Antibody Fv variants against integration host factor subunit beta

The target was bacterial integration host factor subunit beta: MTKSELISRLAARFPQLVTKDAELSVKMILDAMAKSLTEGQRIEIRGFGSFDLNYRPPRIGRNPKSGEKVHVPEKYVPHFKAGKEMRERVDYQKD

The starting Fv, with heavy (H:) and light (L:) chains each numbered sequentially, was: VH: QVQLVQSGAELKKPGSSVKVSCKASGYTFTDHSMNWVKQAPGQGLEWIGRIFPYDGITHYNQDFKDKATLTVDKSTNTAYMELSSLRSEDTAVYYCARNVNHYLGDWGQGTLVTVSS VL: DIQMTQSPSTLSASVGDRVTITCKASENIRDYLSWYQQKPGKAPKLLIYGASTLQTGVPSRFSGSGSGTDFTLTISSLQPDDFATYYCGQNRGLLITFGQGTKVEVK

The two are predicted to dock like this:
């Protein structure tokens, strides 16, 4: 599902919302989540999961074709961790 | 041995700009972000922002996003901080500091910038 | 932004004293806390990272503890070289904020 599909589904479910208002609502939610992560806050959505930033130190990797050493710089990456309820929903053959 | 050598002291007039340099040696320059920290006279430390030399991505303290501009020159292993529209409250020692395992592990000697009216 | 509050602001001590400096975060920062030492006219020096891990070359009389919001730097037996200003810094997420500093001076 893309951002555009999410906006379309939201607008379809609430006919009183014009598509522009649905689009703005989705953008505001995503921007608030991005701002929270940037400020060092964890995003926790009970019944869904959590978002955090992870630090990755620099390392030496290898080019799989040439075998040559490649420097990989440090970076900060967003990381989603699914909650228990979400893991159970996607693992329908767990039993 | 990691070394961060900063440019010399600057005396500036209000409304002007200044560009402070931080020349790095003893490590792979593009592996680590370079951070900048302000210390006003008799005051504590205030983080300005960081730059990733590999791709030029920057993160700024909101208080400095309209004051400071961070750049790098990968060919000379040098990071730069430019301060614009200088005011008396910009008078401070400015440090560059290398990020090591998410912490500021190596520091330059500092650059005094004095803004006199 | 996450605010860091140190106490005390100034501390008078004698060589041999046990010195304790506290740092409180305005919200949970887990163990993303560091301690820095700064002497007059010098750059800060990293002492402790991850709340409790000593940086290489830092004497074992320095120790750090705490997690969440409350953190402590302890100098078990103060030495003449330890008279300095100490800062905590938090780095949860992308932003870094420092405490206002604690000056440890001769009694």
């Amino acid at each position: 599902m893309t951002k555009s599909e999410l906006i379309s589904r939201l607008a379809a479910r609430f006919p009183q919302l014009v598509t522009k208002d649905a689009e703005l609502s989705v953008k505001m939610i995503l921007d608030a989540m991005a701002k929270s992560l940037t400020e060092g806050q964890r995003i926790e959505i009970r019944g869904f999961g959590s978002f955090d930033l992870n630090y990755r130190p620099p390392r030496i990797g290898r080019n799989p074709k040439s075998g040559e050493k490649v420097h990989v710089p440090e970076k900060y990456v967003p990381h989603f961790k699914a909650g228990k309820e979400m893991r159970e929903r996607v693992d329908y053959q767990k039993d | 041995q990691v070394q961060l050598v900063q440019s010399g002291a600057e005396l500036k007039k209000p409304g002007s700009s200044v560009k402070v340099s931080c020349k790095a040696s003893g490590y792979t320059f593009t592996d680590h972000s370079m951070n900048w920290v302000k210390q006003a006279p008799g005051q504590g430390l205030e983080w300005i922002g960081r730059i990733f030399p590999y791709d030029g991505i920057t993160h700024y303290n909101q208080d400095f996003k309209d004051k400071a501009t961070l750049t790098v020159d990968k060919s000379t292993n040098t990071a730069y901080m430019e301060l614009s529209s200088l005011r008396s409250e910009d008078t401070a020692v400015y440090y560059c500091a290398r990020n090591v395992n998410h912490y500021l592990g190596d520091w330059g000697q500092g650059t005094l910038v004095t803004v006199s009216s | 932004d996450i605010q860091m509050t140190q106490s005390p602001s100034t501390l008078s001590a004698s060589v041999g004293d046990r010195v304790t400096i506290t740092c409180k975060a305005s919200e949970n920062i887990r163990d993303y806390l560091s301690w820095y030492q700064q002497k007059p006219g010098k750059a800060p020096k990293l002492l402790i990272y991850g709340a409790s891990t000593l940086q290489t070359g830092v004497p074992s009389r320095f120790s750090g503890s705490g997690s969440g919001t409350d953190f402590t730097l302890t100098i078990s037996s103060l030495q003449p070289d330890d008279f300095a200003t100490y800062y905590c810094g938090q780095n949860r997420g992308l932003l870094i904020t420092f405490g206002q500093g604690t000056k440890v001076e001769v009694k």

All structures and binding effects described here came from computation rather than experiment.

The replacement H:Tyr54His in CDR-H2 was predicted to weaken binding. The tyrosine had packed against Pro73 in a target loop. Histidine offers proline a smaller, more polar ring, but this variant could not be placed reliably on the target, so the cause remained unclear.

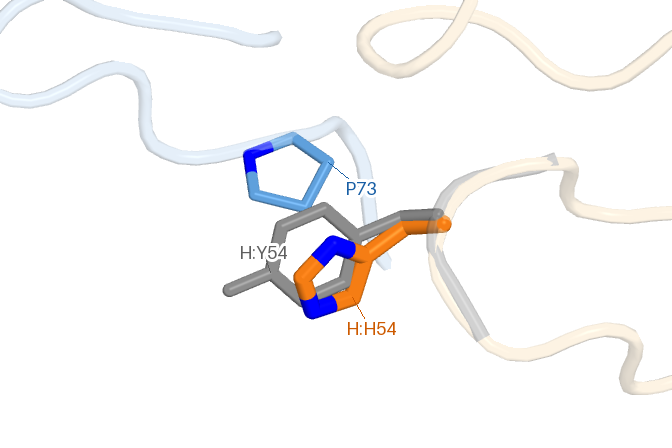
H:Tyr54His overlaid on the parent pose near target Pro73, with the old side chain gray, the new one orange and target residues blue. Throughout, dashed lines are the polar contacts of just the one model drawn; a bond that most other predictions lack is treated as absent in the text.

A variant combining H:Arg50Ser, H:Tyr54Arg and H:Asn99Phe was predicted to bind much worse. H:Arg50 had only grazed target Tyr76, whereas H:Asn99 in CDR-H3 had hydrogen-bonded to target Glu74 and Tyr76. Phenylalanine's side chain cannot make such bonds, and the ring against Pro73 was also gone. No dependable pose emerged, and the replacements could not be judged separately.

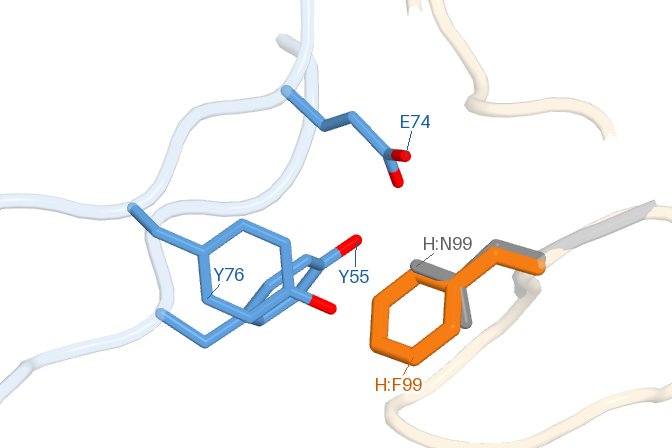
H:Asn99Phe overlaid on the parent pose with target Tyr55, Glu74 and Tyr76.

Together, H:His32Tyr, L:Gly93Tyr and L:Leu94Gln were predicted to weaken binding sharply. H:His32 had rested on target Pro58, and L:Leu94 in CDR-L3 on target Thr38, Leu53 and Tyr76, with L:Gly93 just brushing the surface. A polar amide may have suited that largely nonpolar patch poorly, or the added rings may have crowded the interface; the variant's position was too uncertain to tell.

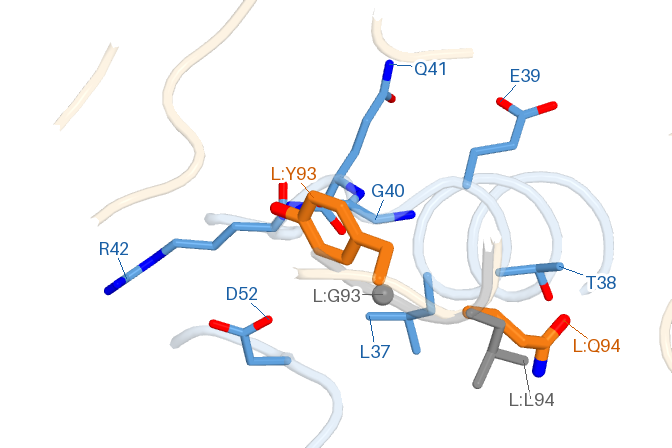
L:Leu94Gln and L:Gly93Tyr overlaid on the parent pose near target Thr38, Glu39 and Gly40.

With H:His102Ser, the Fv was predicted to bind far worse. This CDR-H3 histidine had packed against the target's strand residues Tyr55 and Tyr76 and hydrogen-bonded to the latter. No reliable pose was obtained, but serine was probably too small to replace a ring against these aromatic side chains.

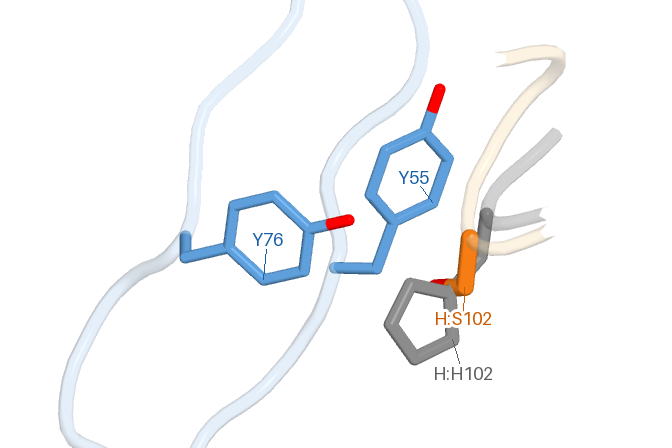
H:His102Ser overlaid on the parent pose with target Tyr55 and Tyr76.

L:Arg92Tyr in CDR-L3 was predicted to weaken binding. The arginine had formed a salt bridge with target Asp52. Tyrosine removed the charge and introduced a rigid, bulky ring, and without a trustworthy pose it was unclear which change mattered.

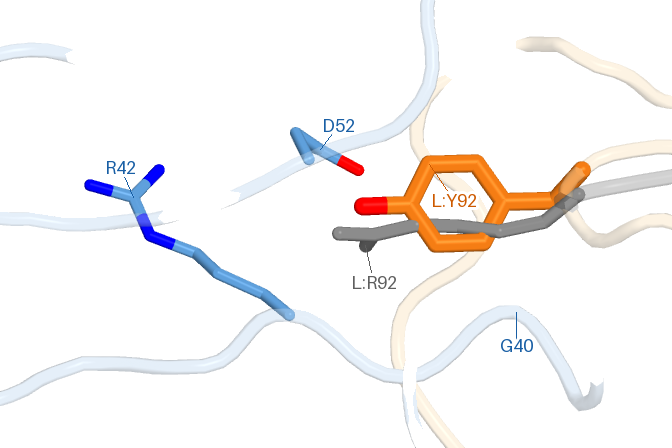
L:Arg92Tyr overlaid on the parent pose with target Gly40, Arg42 and Asp52.

The H:Asn101Met variant was predicted to bind much worse. The CDR-H3 asparagine had made only glancing contact with target Tyr55 and Pro57, which did not explain so large an effect. The variant found no settled pose; possibly the longer side chain lacked room or disturbed the loop.

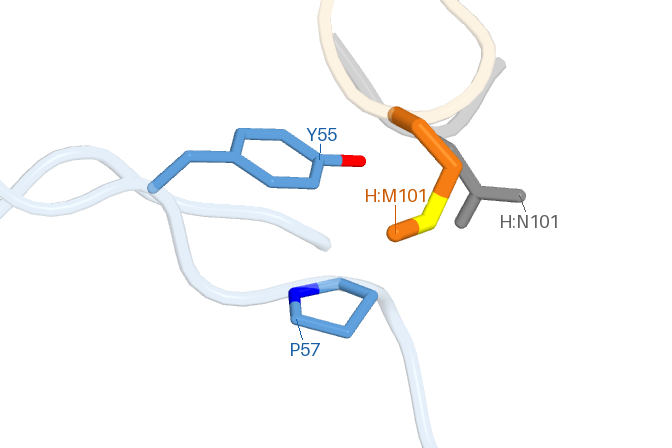
H:Asn101Met overlaid on the parent pose with target Tyr55 and Pro57.

Combining L:Glu27Asn, L:Arg30Ser and L:Gly93Tyr was predicted to weaken binding. In CDR-L1, L:Glu27 had lacked a persistent contact and L:Arg30 had only skimmed target Asp52. L:Gly93 had lain near target Gly40, Leu53 and Tyr76, where a tyrosine might not fit, although the variant could not be positioned well enough to check.

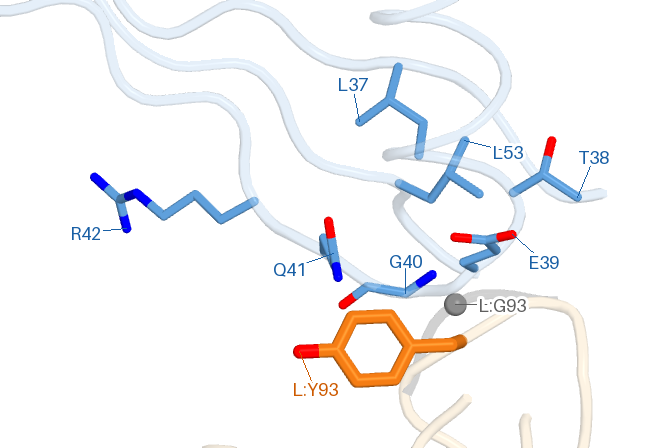
L:Gly93Tyr overlaid on the parent pose near target Gly40 and Leu53.

A variant carrying H:Thr28His, H:Asn101Met and L:Gly93His was predicted to bind far worse, and its pose was unresolved. H:Thr28 in CDR-H1 had packed on target His71, while the other positions had made only light contact. Since H:Asn101Met had been strongly unfavorable alone, the result said little about either histidine.

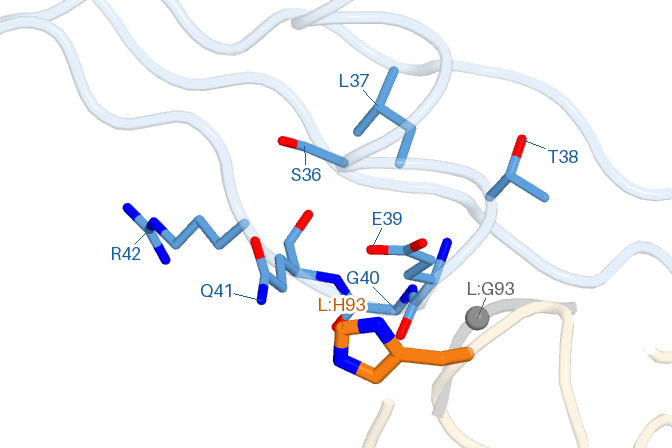
L:Gly93His overlaid on the parent pose near target Thr38, Glu39 and Gly40.

H:Asp31Glu in CDR-H1 was predicted to weaken binding greatly. The aspartate had packed on target Pro58 and hydrogen-bonded to His71, while its backbone paired with that of target Glu74. No reliable pose remained. Because glutamate keeps the charge and adds only a methylene, the site appeared to need the shorter reach.

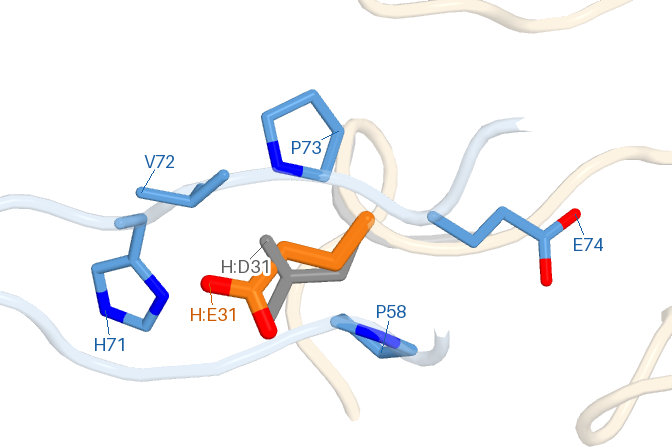
H:Asp31Glu overlaid on the parent pose with target Pro58, His71 and Glu74.

With H:Asp31Tyr, H:Ser33Gly and H:Phe52Leu, the Fv was predicted to bind worse. Besides the aspartate, this variant gave up the hydroxyl of H:Ser33, a residue that had hydrogen-bonded to target Glu74, and the H:Phe52 ring that had packed on Glu74 and Tyr76. Any of these losses could have contributed, and the new arrangement was uncertain.

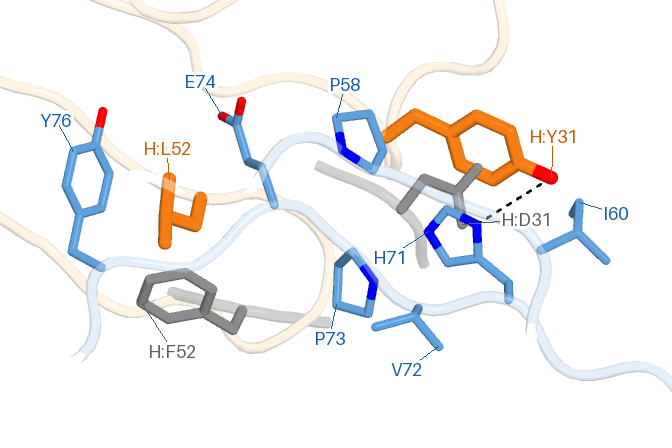
H:Asp31Tyr and H:Phe52Leu near target Pro58, His71, Glu74 and Tyr76.

The combination of H:Thr28Asn, H:Tyr103Arg and L:Arg92Val was predicted to strengthen binding, and it became the parent sequence. H:Asn28 kept the packing on target His71 and added a hydrogen bond to it, as an amide readily can with an imidazole. L:Val92 traded the Asp52 salt bridge for packing on target Gly40, suggesting that the bridge was dispensable and that a compact side chain fitted better than tyrosine. Neither residue at H:103 contacted the target steadily.

Elsewhere, H:His32 gained packing and a hydrogen bond with target Glu74, and the H:Asn101 backbone bonded to target Tyr55. H:Phe52 and H:Asn99 stopped packing on Glu74, and H:His102 lost its hydrogen bond to Tyr76. No single replacement could be credited with the gain.

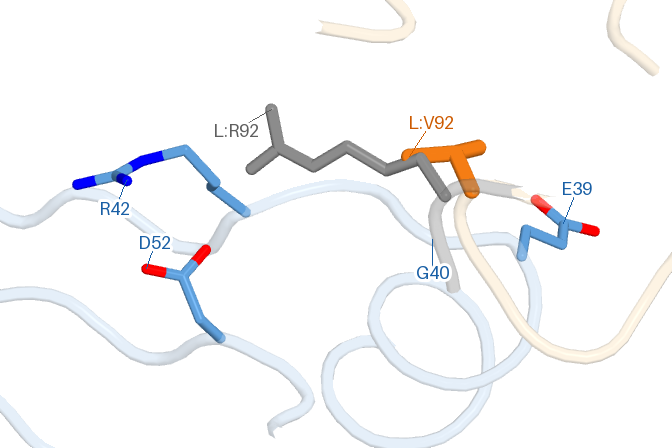
L:Arg92Val with target Glu39, Gly40, Arg42 and Asp52.

On this parent sequence, L:Glu27Lys was predicted to bind better and was carried forward. The glutamate had by then been hydrogen-bonding to target Gln41. Lysine packed against Gln41 instead and formed a salt bridge with Glu39 on the adjoining target helix, so the charge reversal probably helped by complementing an acidic site. The backbones of L:Asp1 and L:Asn28 gained hydrogen bonds to Glu39 and Gln41, respectively, and H:Phe52 regained its packing on target Glu74 as H:His32 lost its own.

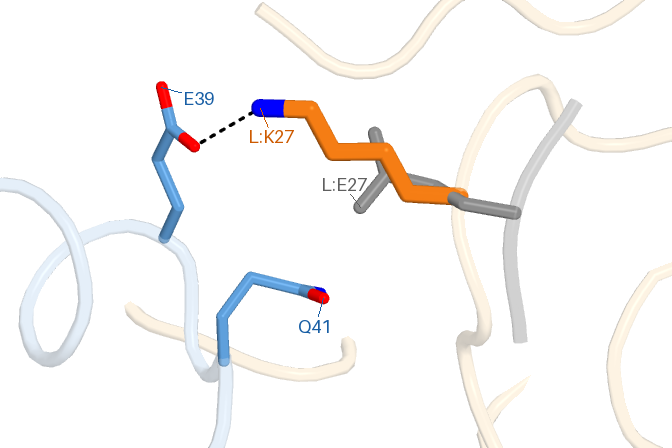
L:Glu27Lys with target Glu39 and Gln41.

L:Gly93Leu was predicted to weaken binding severely. The glycine had lightly touched target Thr38, Glu39, Gly40, Leu53 and Tyr76, and the leucine variant could not be placed with confidence. This single replacement, consistent with the earlier combinations containing tyrosine or histidine here, suggested that there was no room for bulk or that the loop needed glycine's backbone freedom.

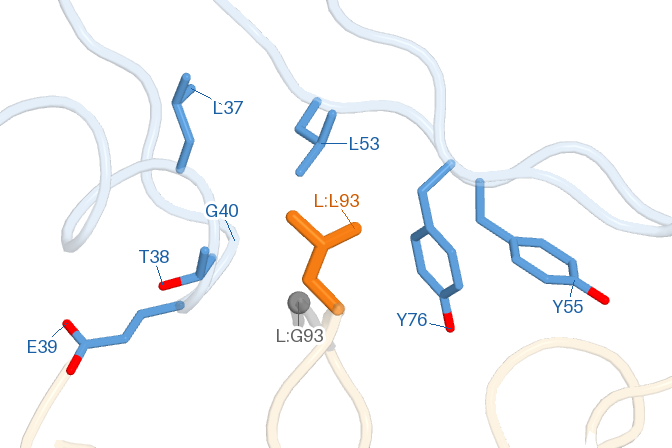
L:Gly93Leu near target Thr38, Glu39, Gly40, Leu53 and Tyr76.

H:Tyr54His, now made in the updated parent sequence, was predicted to leave binding about the same and was not kept. Histidine packed on target Pro73 as tyrosine had, while H:His32 lost its hydrogen bond to target Glu74. Either ring could apparently serve here, perhaps because contacts gained elsewhere had made the interface more tolerant.

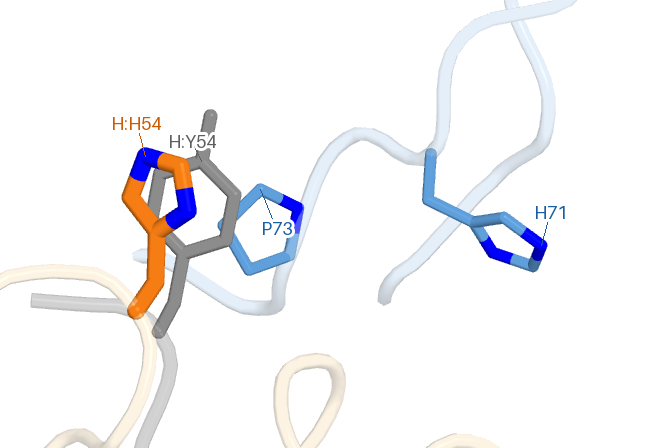
H:Tyr54His with target His71 and Pro73.

H:Asn99His was predicted to strengthen binding and was retained. Histidine preserved the asparagine's hydrogen bonds to target Glu74 and Tyr76 and added packing on Tyr55. The imidazole probably suited the site by being both aromatic and able to hydrogen-bond, unlike the phenylalanine tried in combination earlier. H:Arg50 also gained a salt bridge with Glu74, while H:His32 lost its hydrogen bond to that residue and H:His102 stopped packing on Tyr76.

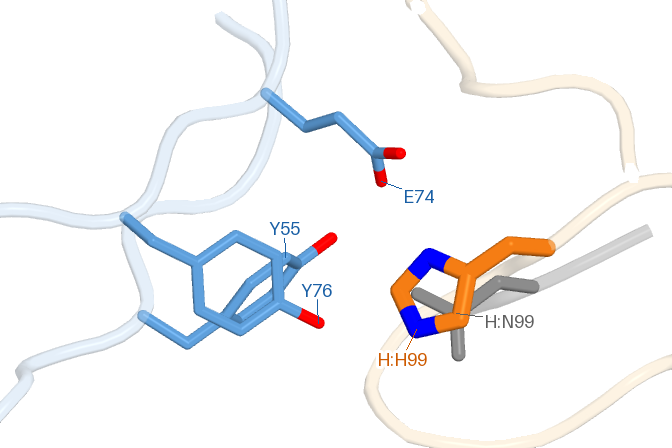
H:Asn99His with target Tyr55, Glu74 and Tyr76.

The best design carried H:Thr28Asn, H:Asn99His, H:Tyr103Arg, L:Glu27Lys and L:Arg92Val. It was predicted to bind far better than the starting Fv, with moderate confidence in the modelled interface.

Its sequence was: VH: QVQLVQSGAELKKPGSSVKVSCKASGYNFTDHSMNWVKQAPGQGLEWIGRIFPYDGITHYNQDFKDKATLTVDKSTNTAYMELSSLRSEDTAVYYCARHVNHRLGDWGQGTLVTVSS VL: DIQMTQSPSTLSASVGDRVTITCKASKNIRDYLSWYQQKPGKAPKLLIYGASTLQTGVPSRFSGSGSGTDFTLTISSLQPDDFATYYCGQNVGLLITFGQGTKVEVK

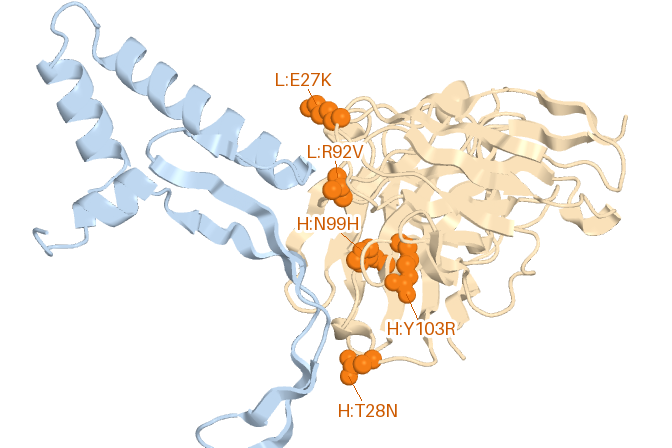
The final complex, with the target pale blue, the binder pale orange and side chains that differ from the start as orange spheres.

Overall, the predictions favored polar partners around target His71 and Glu74: a short acid at H:31, an amide at H:28, a hydroxyl at H:33 and a positive charge at H:50. Target Tyr55 and Tyr76 were best met by histidines at H:99 and H:102, with H:Phe52 and L:Leu94 packing on Tyr76 and a ring at H:54 covering Pro73. Around target Thr38 to Gln41, the preferred residues were lysine at L:27, leucines at L:94 and L:95, and glycine at L:93. Support for H:28, H:33, H:50, H:52, L:94 and L:95 came only from contacts or combined replacements. The predictions argued against lengthening H:Asp31, shrinking H:His102, placing methionine at H:101, and adding bulk at L:93 or tyrosine at L:92.